The target was a MerR HTH family regulatory protein from Leptospira.

Target sequence: MQKFMKIGQVANQSEVSVQTVRYYESLNLLSKPIRSSAGYRLYNSDAVLRIRFIRRSQRLGFNLDEIKELLDLKIQNSNQCSRIKSKISGKLDEIRRKLSELQKLEKTLLELHEVCETANVTDPCPILNLLENNFEDRINLRHKLSECCSN

Starting minibinder: GPPLSAEEFAAMSNAELFAYFLEHHIRRRNDDNPSPEDDAEFRALTDEMARRFGREFVDAFYDYFP

In silico complex, binder last:
């Protein structure tokens, strides 16, 4: 026997706002609700499970467009494992690229942190100048910062 | 007031649109029977927000803010 739920019940059981349920519906991430005789939207019991799937997938770094693709694969057939693995591999590559960029940022911040604490406050700031004009000469940042330090 | 159209949202400044978006969320977060006109407005509003501030921002907003 299929249980139908008003939007407030779906939101409460899924631990999201009513507006979040409406947003997912507007993106076609949920089965279309039916209307009660009083005009209320009624969702089937799968709505809560689907919202939980959406939120878990967001925690893994998937955006809602990617999650819609995952949901469409699930509907089509249980034999979609290779396509799901491809989506996971693509997300892993994305995460690896972001990790690499964060590592470069960390290295830059470590170099800035090592800049001499005795930088003369009346001198033009090489860090500010480099940030304003740096698009042409990022490789010189370490050299300019080293000039602030005397030891 | 009456629901706004996609053209009216497109004419708003960034600040006006963001303020409307937040006020709409607060006003509607407990509305368990939105009208078809409000549904059309909601879609137009969230689409314009996504166009200006990115779909990722709108996704994250509804993920994080009850």
């Amino acid at each position: 026997m299929q249980k139908f739920m008003k939007i407030g019940q779906v939101a409460n059981q899924s631990e999201v706002s009513v507006q979040t349920v409406r947003y997912y519906e507007s993106l076609n991430l949920l089965s279309k609700p039916i209307r009660s005789s009083a005009g209320y939207r009624l969702y089937n019991s799968d709505a809560v499970l689907r919202i939980r799937f959406i939120r878990r997938s967001q925690r893994l770094g998937f955006n809602l467009d990617e999650i819609k693709e995952l949901l469409d694969l699930k509907i089509q057939n249980s034999n979609q494992c290779s396509r799901i693995k491809s989506k996971i591999s693509g997300k892993l590559d994305e995460i690896r690229r972001k990790l690499s960029e964060l590592q470069k940022l960390e290295k830059t911040l470590l170099e800035l942190h090592e800049v001499c604490e005795t930088a003369n406050v009346t001198d033009p700031c090489p860090i500010l100048n480099l940030l304003e004009n740096n698009f042409e000469d990022r490789i010189n940042l370490r050299h300019k910062l080293s000039e602030c330090c005397s030891n | 007031g009456p629901p706004l159209s996609a053209e009216e949202f497109a004419a708003m400044s960034n600040a006006e649109l963001f303020a409307y978006f937040l006020e709409h969320h607060i006003r509607r977060r407990n509305d368990d029977n939105p009208s078809p006109e409000d549904d059309a407005e909601f879609r137009a509003l969230t689409d314009e927000m996504a166009r200006r501030f990115g779909r990722e921002f709108v996704d994250a907003f509804y993920d994080y803010f009850p």

Every structure and every verdict on binding here came from a prediction, not a measurement.

## Round 1: R55→D

R55→D reversed a charge in the binder's fourth helix. The starting design could not be placed reliably on the target, so the arginine had no known partners. The mutation was predicted to weaken binding and was dropped. The mutant's placement was also uncertain, leaving no contacts to explain the result.

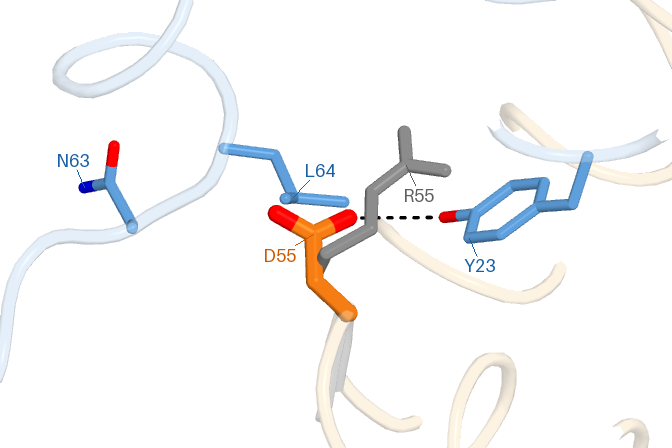
Binder mutation R55→D near target Y23, N63 and L64, with the old binder laid onto the new pose, the old side chain gray, the new one orange and target residues blue. Only one of the repeated predictions is pictured each time, with dashes for its possible hydrogen bonds; the discussion ignores those that don't recur across predictions.

## Round 2: R29→Q

In the binder's second helix, R29→Q exchanged an arginine of unknown contacts for a neutral, polar side chain. Predicted binding stayed about the same, and the starting design remained the running best. No dependable binding arrangement emerged.

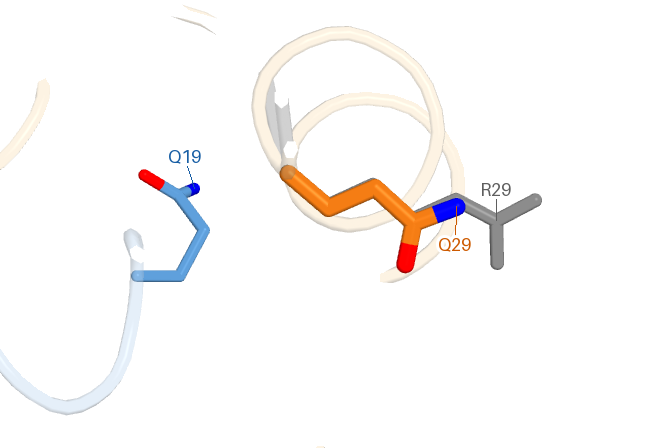
Binder mutation R29→Q beside target Q19.

## Round 3: D39→E/D63→T

D39→E/D63→T lengthened an acidic side chain in the binder's third helix and removed a negative charge from the fourth. Neither aspartate had identifiable partners. Together, the mutations left predicted binding essentially unchanged, and neither was kept. The complex was still ill defined, and their separate effects could not be untangled.

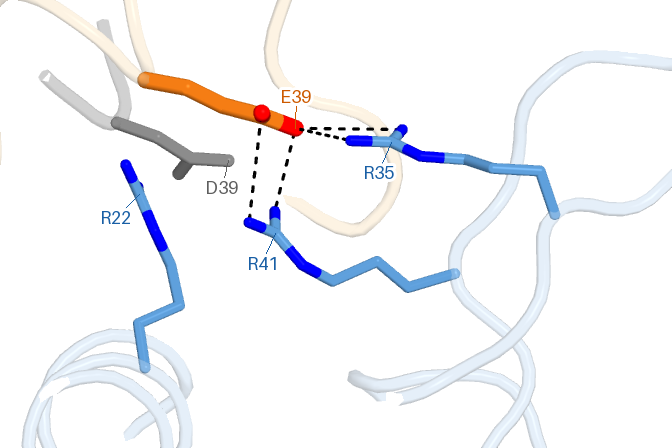
Binder mutation D39→E with target R22, R35 and R41.

## Round 4: D39→Q

D39→Q put a neutral amide in place of the same third-helix aspartate, whose contacts remained unknown. Binding was predicted to weaken, so the aspartate stayed. The lost charge may have mattered, but there was no trustworthy structure to show how.

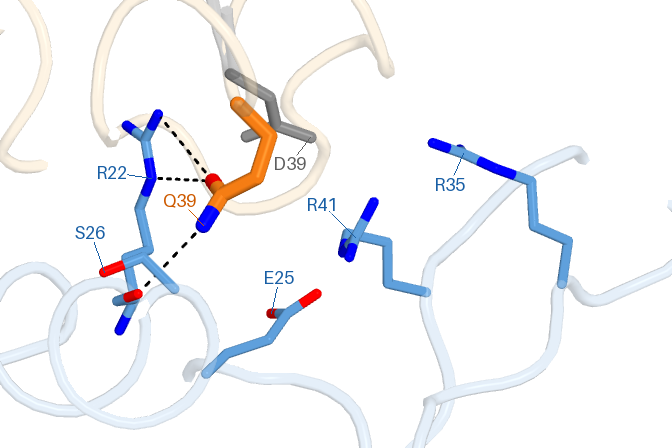
Binder mutation D39→Q among target R22, E25, S26, R35 and R41.

## Round 5: F42→T

Also in the binder's third helix, F42→T traded a large aromatic ring, as yet without known partners, for a small polar group. This was predicted to weaken binding and was set aside. Threonine offers much less nonpolar surface, a possible cause, though its contacts could not be assigned.

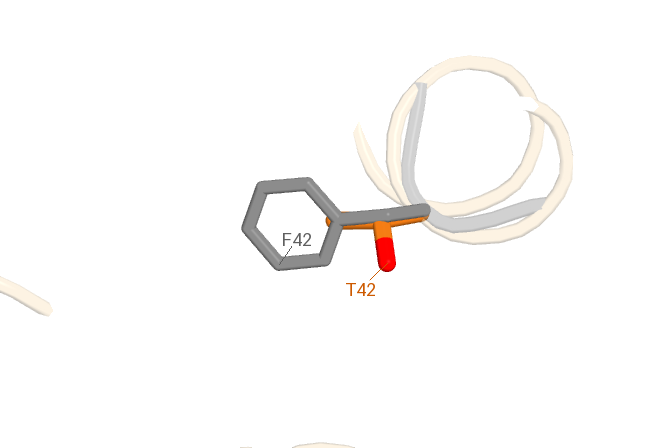
Binder mutation F42→T, with the old binder laid onto the new pose and no target residue near enough to draw.

## Round 6: N33→K

N33→K introduced a long, positively charged side chain into a binder loop. What the asparagine touched was unresolved. The prediction was for weaker binding, and the starting design stood. With neither version docked convincingly, the cause remained open.

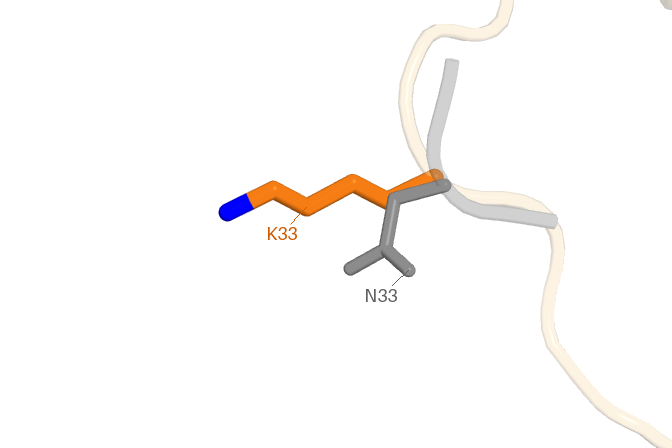
Binder mutation N33→K, with the old binder overlaid on the new pose and no target residue within drawing range.

## Round 7: F42→M

F42→M kept binder position 42 hydrophobic but replaced the ring, its contacts still undetermined, with a flexible chain. Methionine was predicted to weaken binding and was discarded. The complex remained uncertain, although the result hinted that hydrophobicity alone was not enough here.

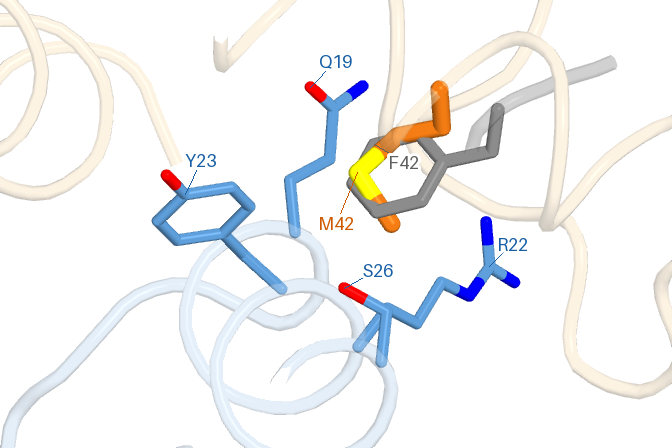
Binder mutation F42→M with target Q19, R22, Y23 and S26.

## Round 8: P66→A

At the binder's C-terminus, P66→A replaced a loop proline that had no established contacts. The mutation was predicted to strengthen binding, and this design became the running best.

The binder now took a credible position, with its A66 resting against target V16 and T20. Alanine may have fitted because it freed the backbone from proline's ring while offering a methyl group to these small side chains.

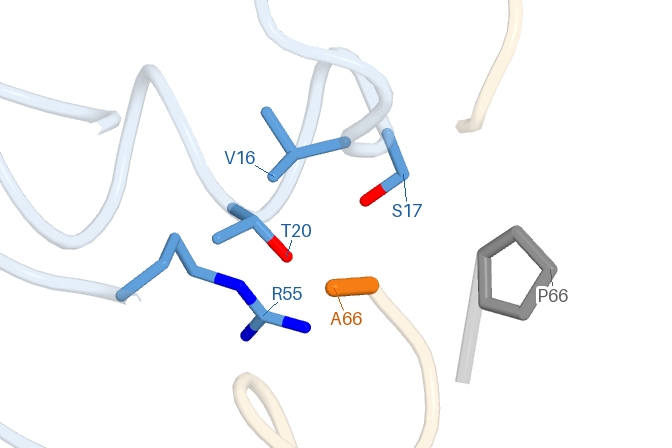
Binder mutation P66→A near target V16, S17, T20 and R55.

## Round 9: F42→L

F42→L substituted a branched aliphatic side chain for the binder's ring, which in the running best lay against target R22 and Y23. Leucine was predicted to weaken binding, so phenylalanine was retained.

The mutant lost its well-defined placement. A flat ring can lie along an arginine and meet a tyrosine closely, a fit that leucine, methionine and threonine probably could not reproduce.

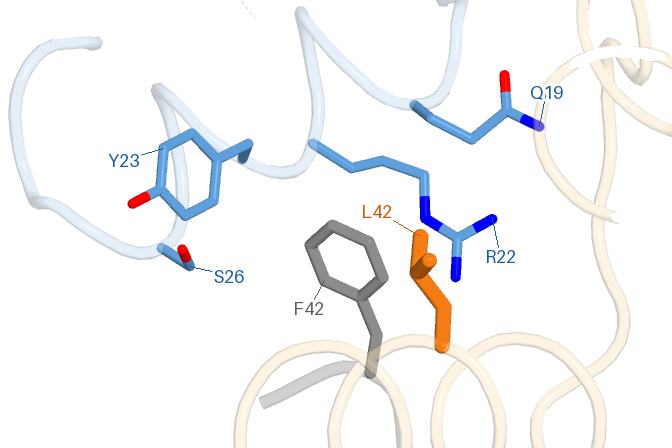
Binder mutation F42→L beside target Q19, R22, Y23 and S26.

## Round 10: D63→Y

D63→Y placed an aromatic residue in the binder's fourth helix. The aspartate had formed a salt bridge and a backbone hydrogen bond with target R55 and had touched target Q58. Binding was predicted to strengthen, and the mutation joined P66→A in the running best.

Binder Y63 kept the backbone bond, lay against target R55 and Q58, and hydrogen-bonded to target R59. Elsewhere, binder N33 gained hydrogen bonds to the backbone of target G39 and R41, and binder F42 reached target S26, while binder A66 eased away from target T20. Tyrosine's broad ring and polar tip seem to have suited these long target side chains well enough to outweigh the lost salt bridge.

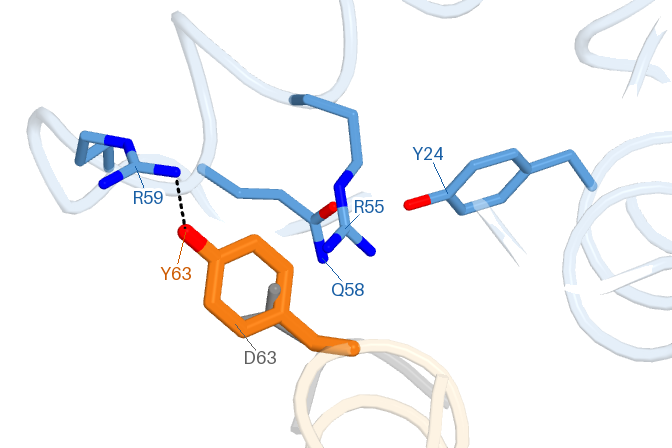
Binder mutation D63→Y with target Y24, R55, Q58 and R59.

## Round 11: D31→K

D31→K reversed the charge of a binder loop residue that only grazed target V18. It was predicted to weaken binding sharply and was rejected.

The lysine made the same glancing contact, so direct interactions did not explain the loss. One possibility is that a positive charge was unwelcome in a loop lying near target R35 and R41.

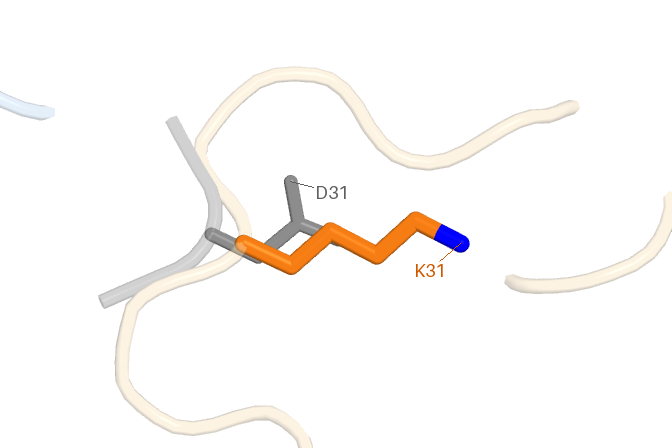
Binder mutation D31→K, with no target residue close enough to show.

## Round 12: D39→N

D39→N removed a charge from the binder while nearly preserving the side chain's shape. The aspartate had formed salt bridges with target R22 and R41, though it also sat near the like charge of target E25. Predicted binding weakened, and the running best was unchanged.

The asparagine managed only a hydrogen bond to target R22. Binder N33 and P34 lost contacts with target R41, and binder D38 lost its backbone bond to target R22. Both amides tried here had now fared poorly, whereas the paired mutation containing glutamate had made little difference, suggesting that the negative charge was what counted.

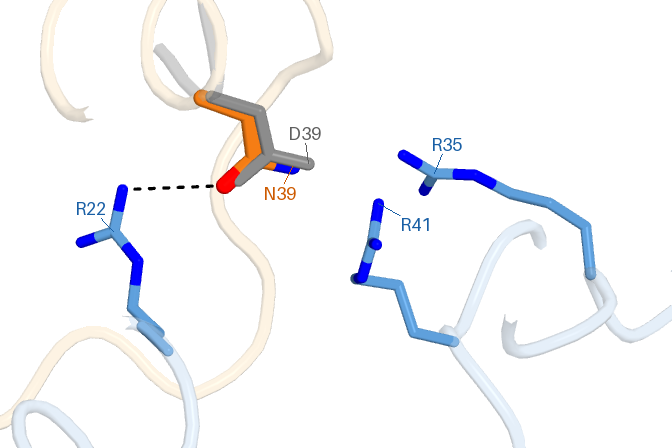
Binder mutation D39→N near target R22, R35 and R41.

## Round 13: N33→V/F42→L

N33→V/F42→L altered the binder's loop and third helix together. The asparagine had hydrogen-bonded to target R35 and the backbone of target G39 and R41, and leaned on target Y40. The phenylalanine had touched target R22, Y23 and S26. The pair was predicted to weaken binding greatly, and neither was carried forward.

The binder could no longer be positioned with confidence. Valine's side chain cannot form hydrogen bonds, which may have compounded the cost seen earlier with leucine, but N33→V was never tested alone.

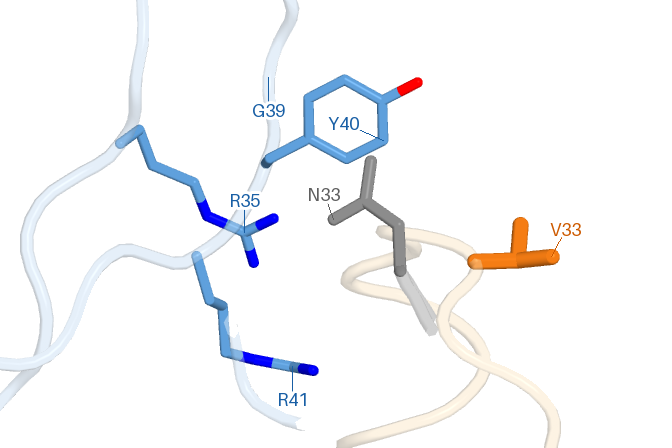
Binder mutation N33→V with target R35, G39, Y40 and R41.

## Round 14: A66→L

A66→L enlarged the binder's terminal alanine, which by then just brushed target S17 and T20. The larger residue was predicted to weaken binding, so alanine stayed.

Binder L66 made a backbone hydrogen bond to target S17, and binder R28 made another to target Q19. However, binder N33 lost its bonds to target G39 and R41, and binder P34 left target R41. Accommodating the bulk may have shifted the binder at that loop's expense.

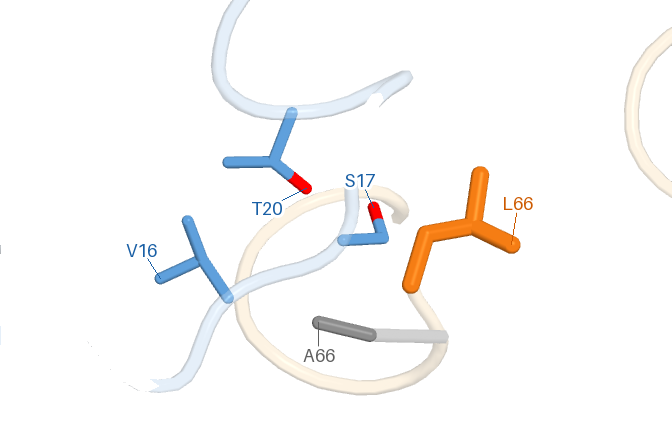
Binder mutation A66→L beside target V16, S17 and T20.

## Round 15: F42→E

F42→E put an acid where the binder's ring had met target R22, Y23 and S26. A large weakening of binding was predicted, and the mutation was dropped.

The glutamate formed a salt bridge with target R22 but gave up the ring's packing. New hydrogen bonds linked binder H25 to target Q19 and the backbone of binder R28 and D31 to target R22, while binder N33 and P34 lost their hold on the target's G39–R41 stretch. Added polar contacts apparently could not replace the ring's fit, in keeping with every other substitution here.

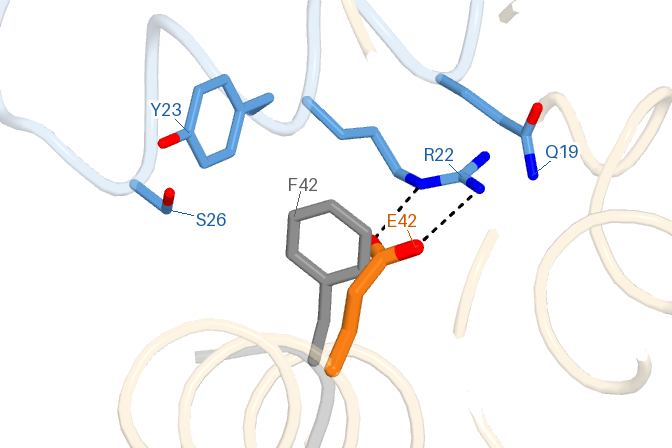
Binder mutation F42→E among target Q19, R22, Y23 and S26.

## Round 16: D59→F

In the binder's fourth helix, D59→F replaced an aspartate that hydrogen-bonded to target Y23 and touched target L64. This was predicted to strengthen binding and entered the running best.

The ring nestled among target Y24, I54, Q58, L64 and I67, while the residue's backbone hydrogen-bonded to target Y23 and Q58. Binder H24 and R28 took over from H25 in contacting target Q19, binder R29 met target S17, and binder N33 lost its bonds to target R35 and G39. The gain probably came from filling a largely hydrophobic pocket, where a charged aspartate would be costly to bury.

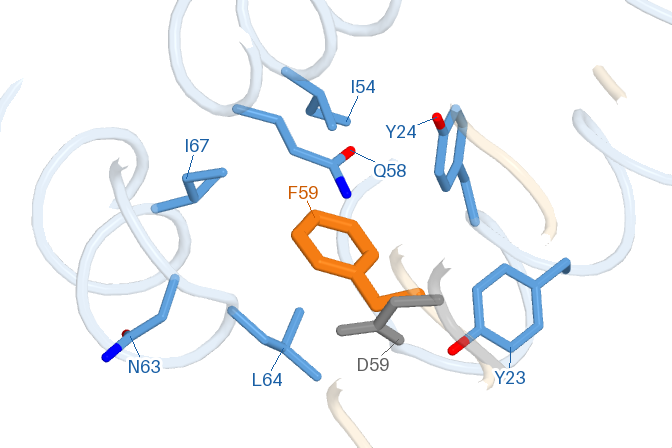
Binder mutation D59→F with target Y23, Y24, I54, Q58, L64 and I67.

## Round 17: D32→E/D47→A

D32→E/D47→A lengthened an acid in the binder's loop and removed another from its third helix. Binder D32 had only skimmed target I7, G8, V18 and Y40, and binder D47 had no consistent partner. The combination was predicted to strengthen binding, and both mutations were kept.

Binder E32 settled against target I7 and G8, while binder A47 made no lasting contact. Binder H25 returned to target Q19, binder R29 gained a backbone-to-backbone hydrogen bond with that same residue, and binder R55 left target L64. Glutamate's reach may have helped, as may alanine's preference for helices, but neither mutation was isolated.

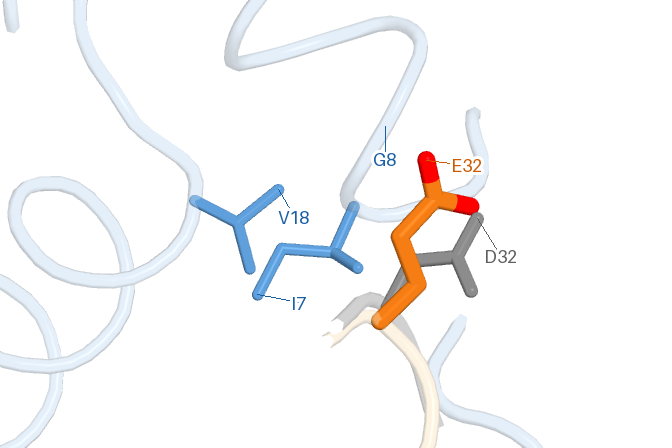
Binder mutation D32→E near target I7, G8 and V18.

## The resulting design

The overall best carried D32→E/D47→A/D59→F/D63→Y/P66→A. It was predicted to bind far more strongly than the starting design, through a confidently modelled interface.

Final sequence: GPPLSAEEFAAMSNAELFAYFLEHHIRRRNDENPSPEDDAEFRALTAEMARRFGREFVFAFYYYFA

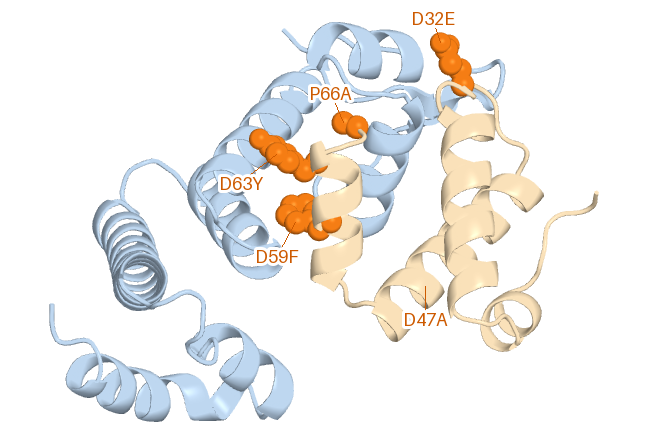
The whole final complex, with the target pale blue, the binder pale orange and side chains that differ from the start as orange spheres.

## What this target wants

The predictions favored aromatic binder residues against the target's helices: F59 in the pocket around target Y24, I54, L64 and I67, Y63 along target R55, Q58 and R59, and F42 on target Q19, R22 and Y23. Binder V58 and Y62 also contacted target Y23, though neither was varied.

Around that core, they favored an acid at binder position 39 to pair with target R22 and R41, and a small alanine at binder position 66 beside target V16. Binder E32, against target I7 and G8, was favored in combination with A47.

The binder changes to avoid, by these predictions, were replacing the ring at 42, neutralizing 39, using proline or leucine at 66, putting lysine at 31 or 33, and putting aspartate at 55. At binder positions 42 and 63, a well-fitted ring was preferred even to a salt bridge with the neighbouring target arginine.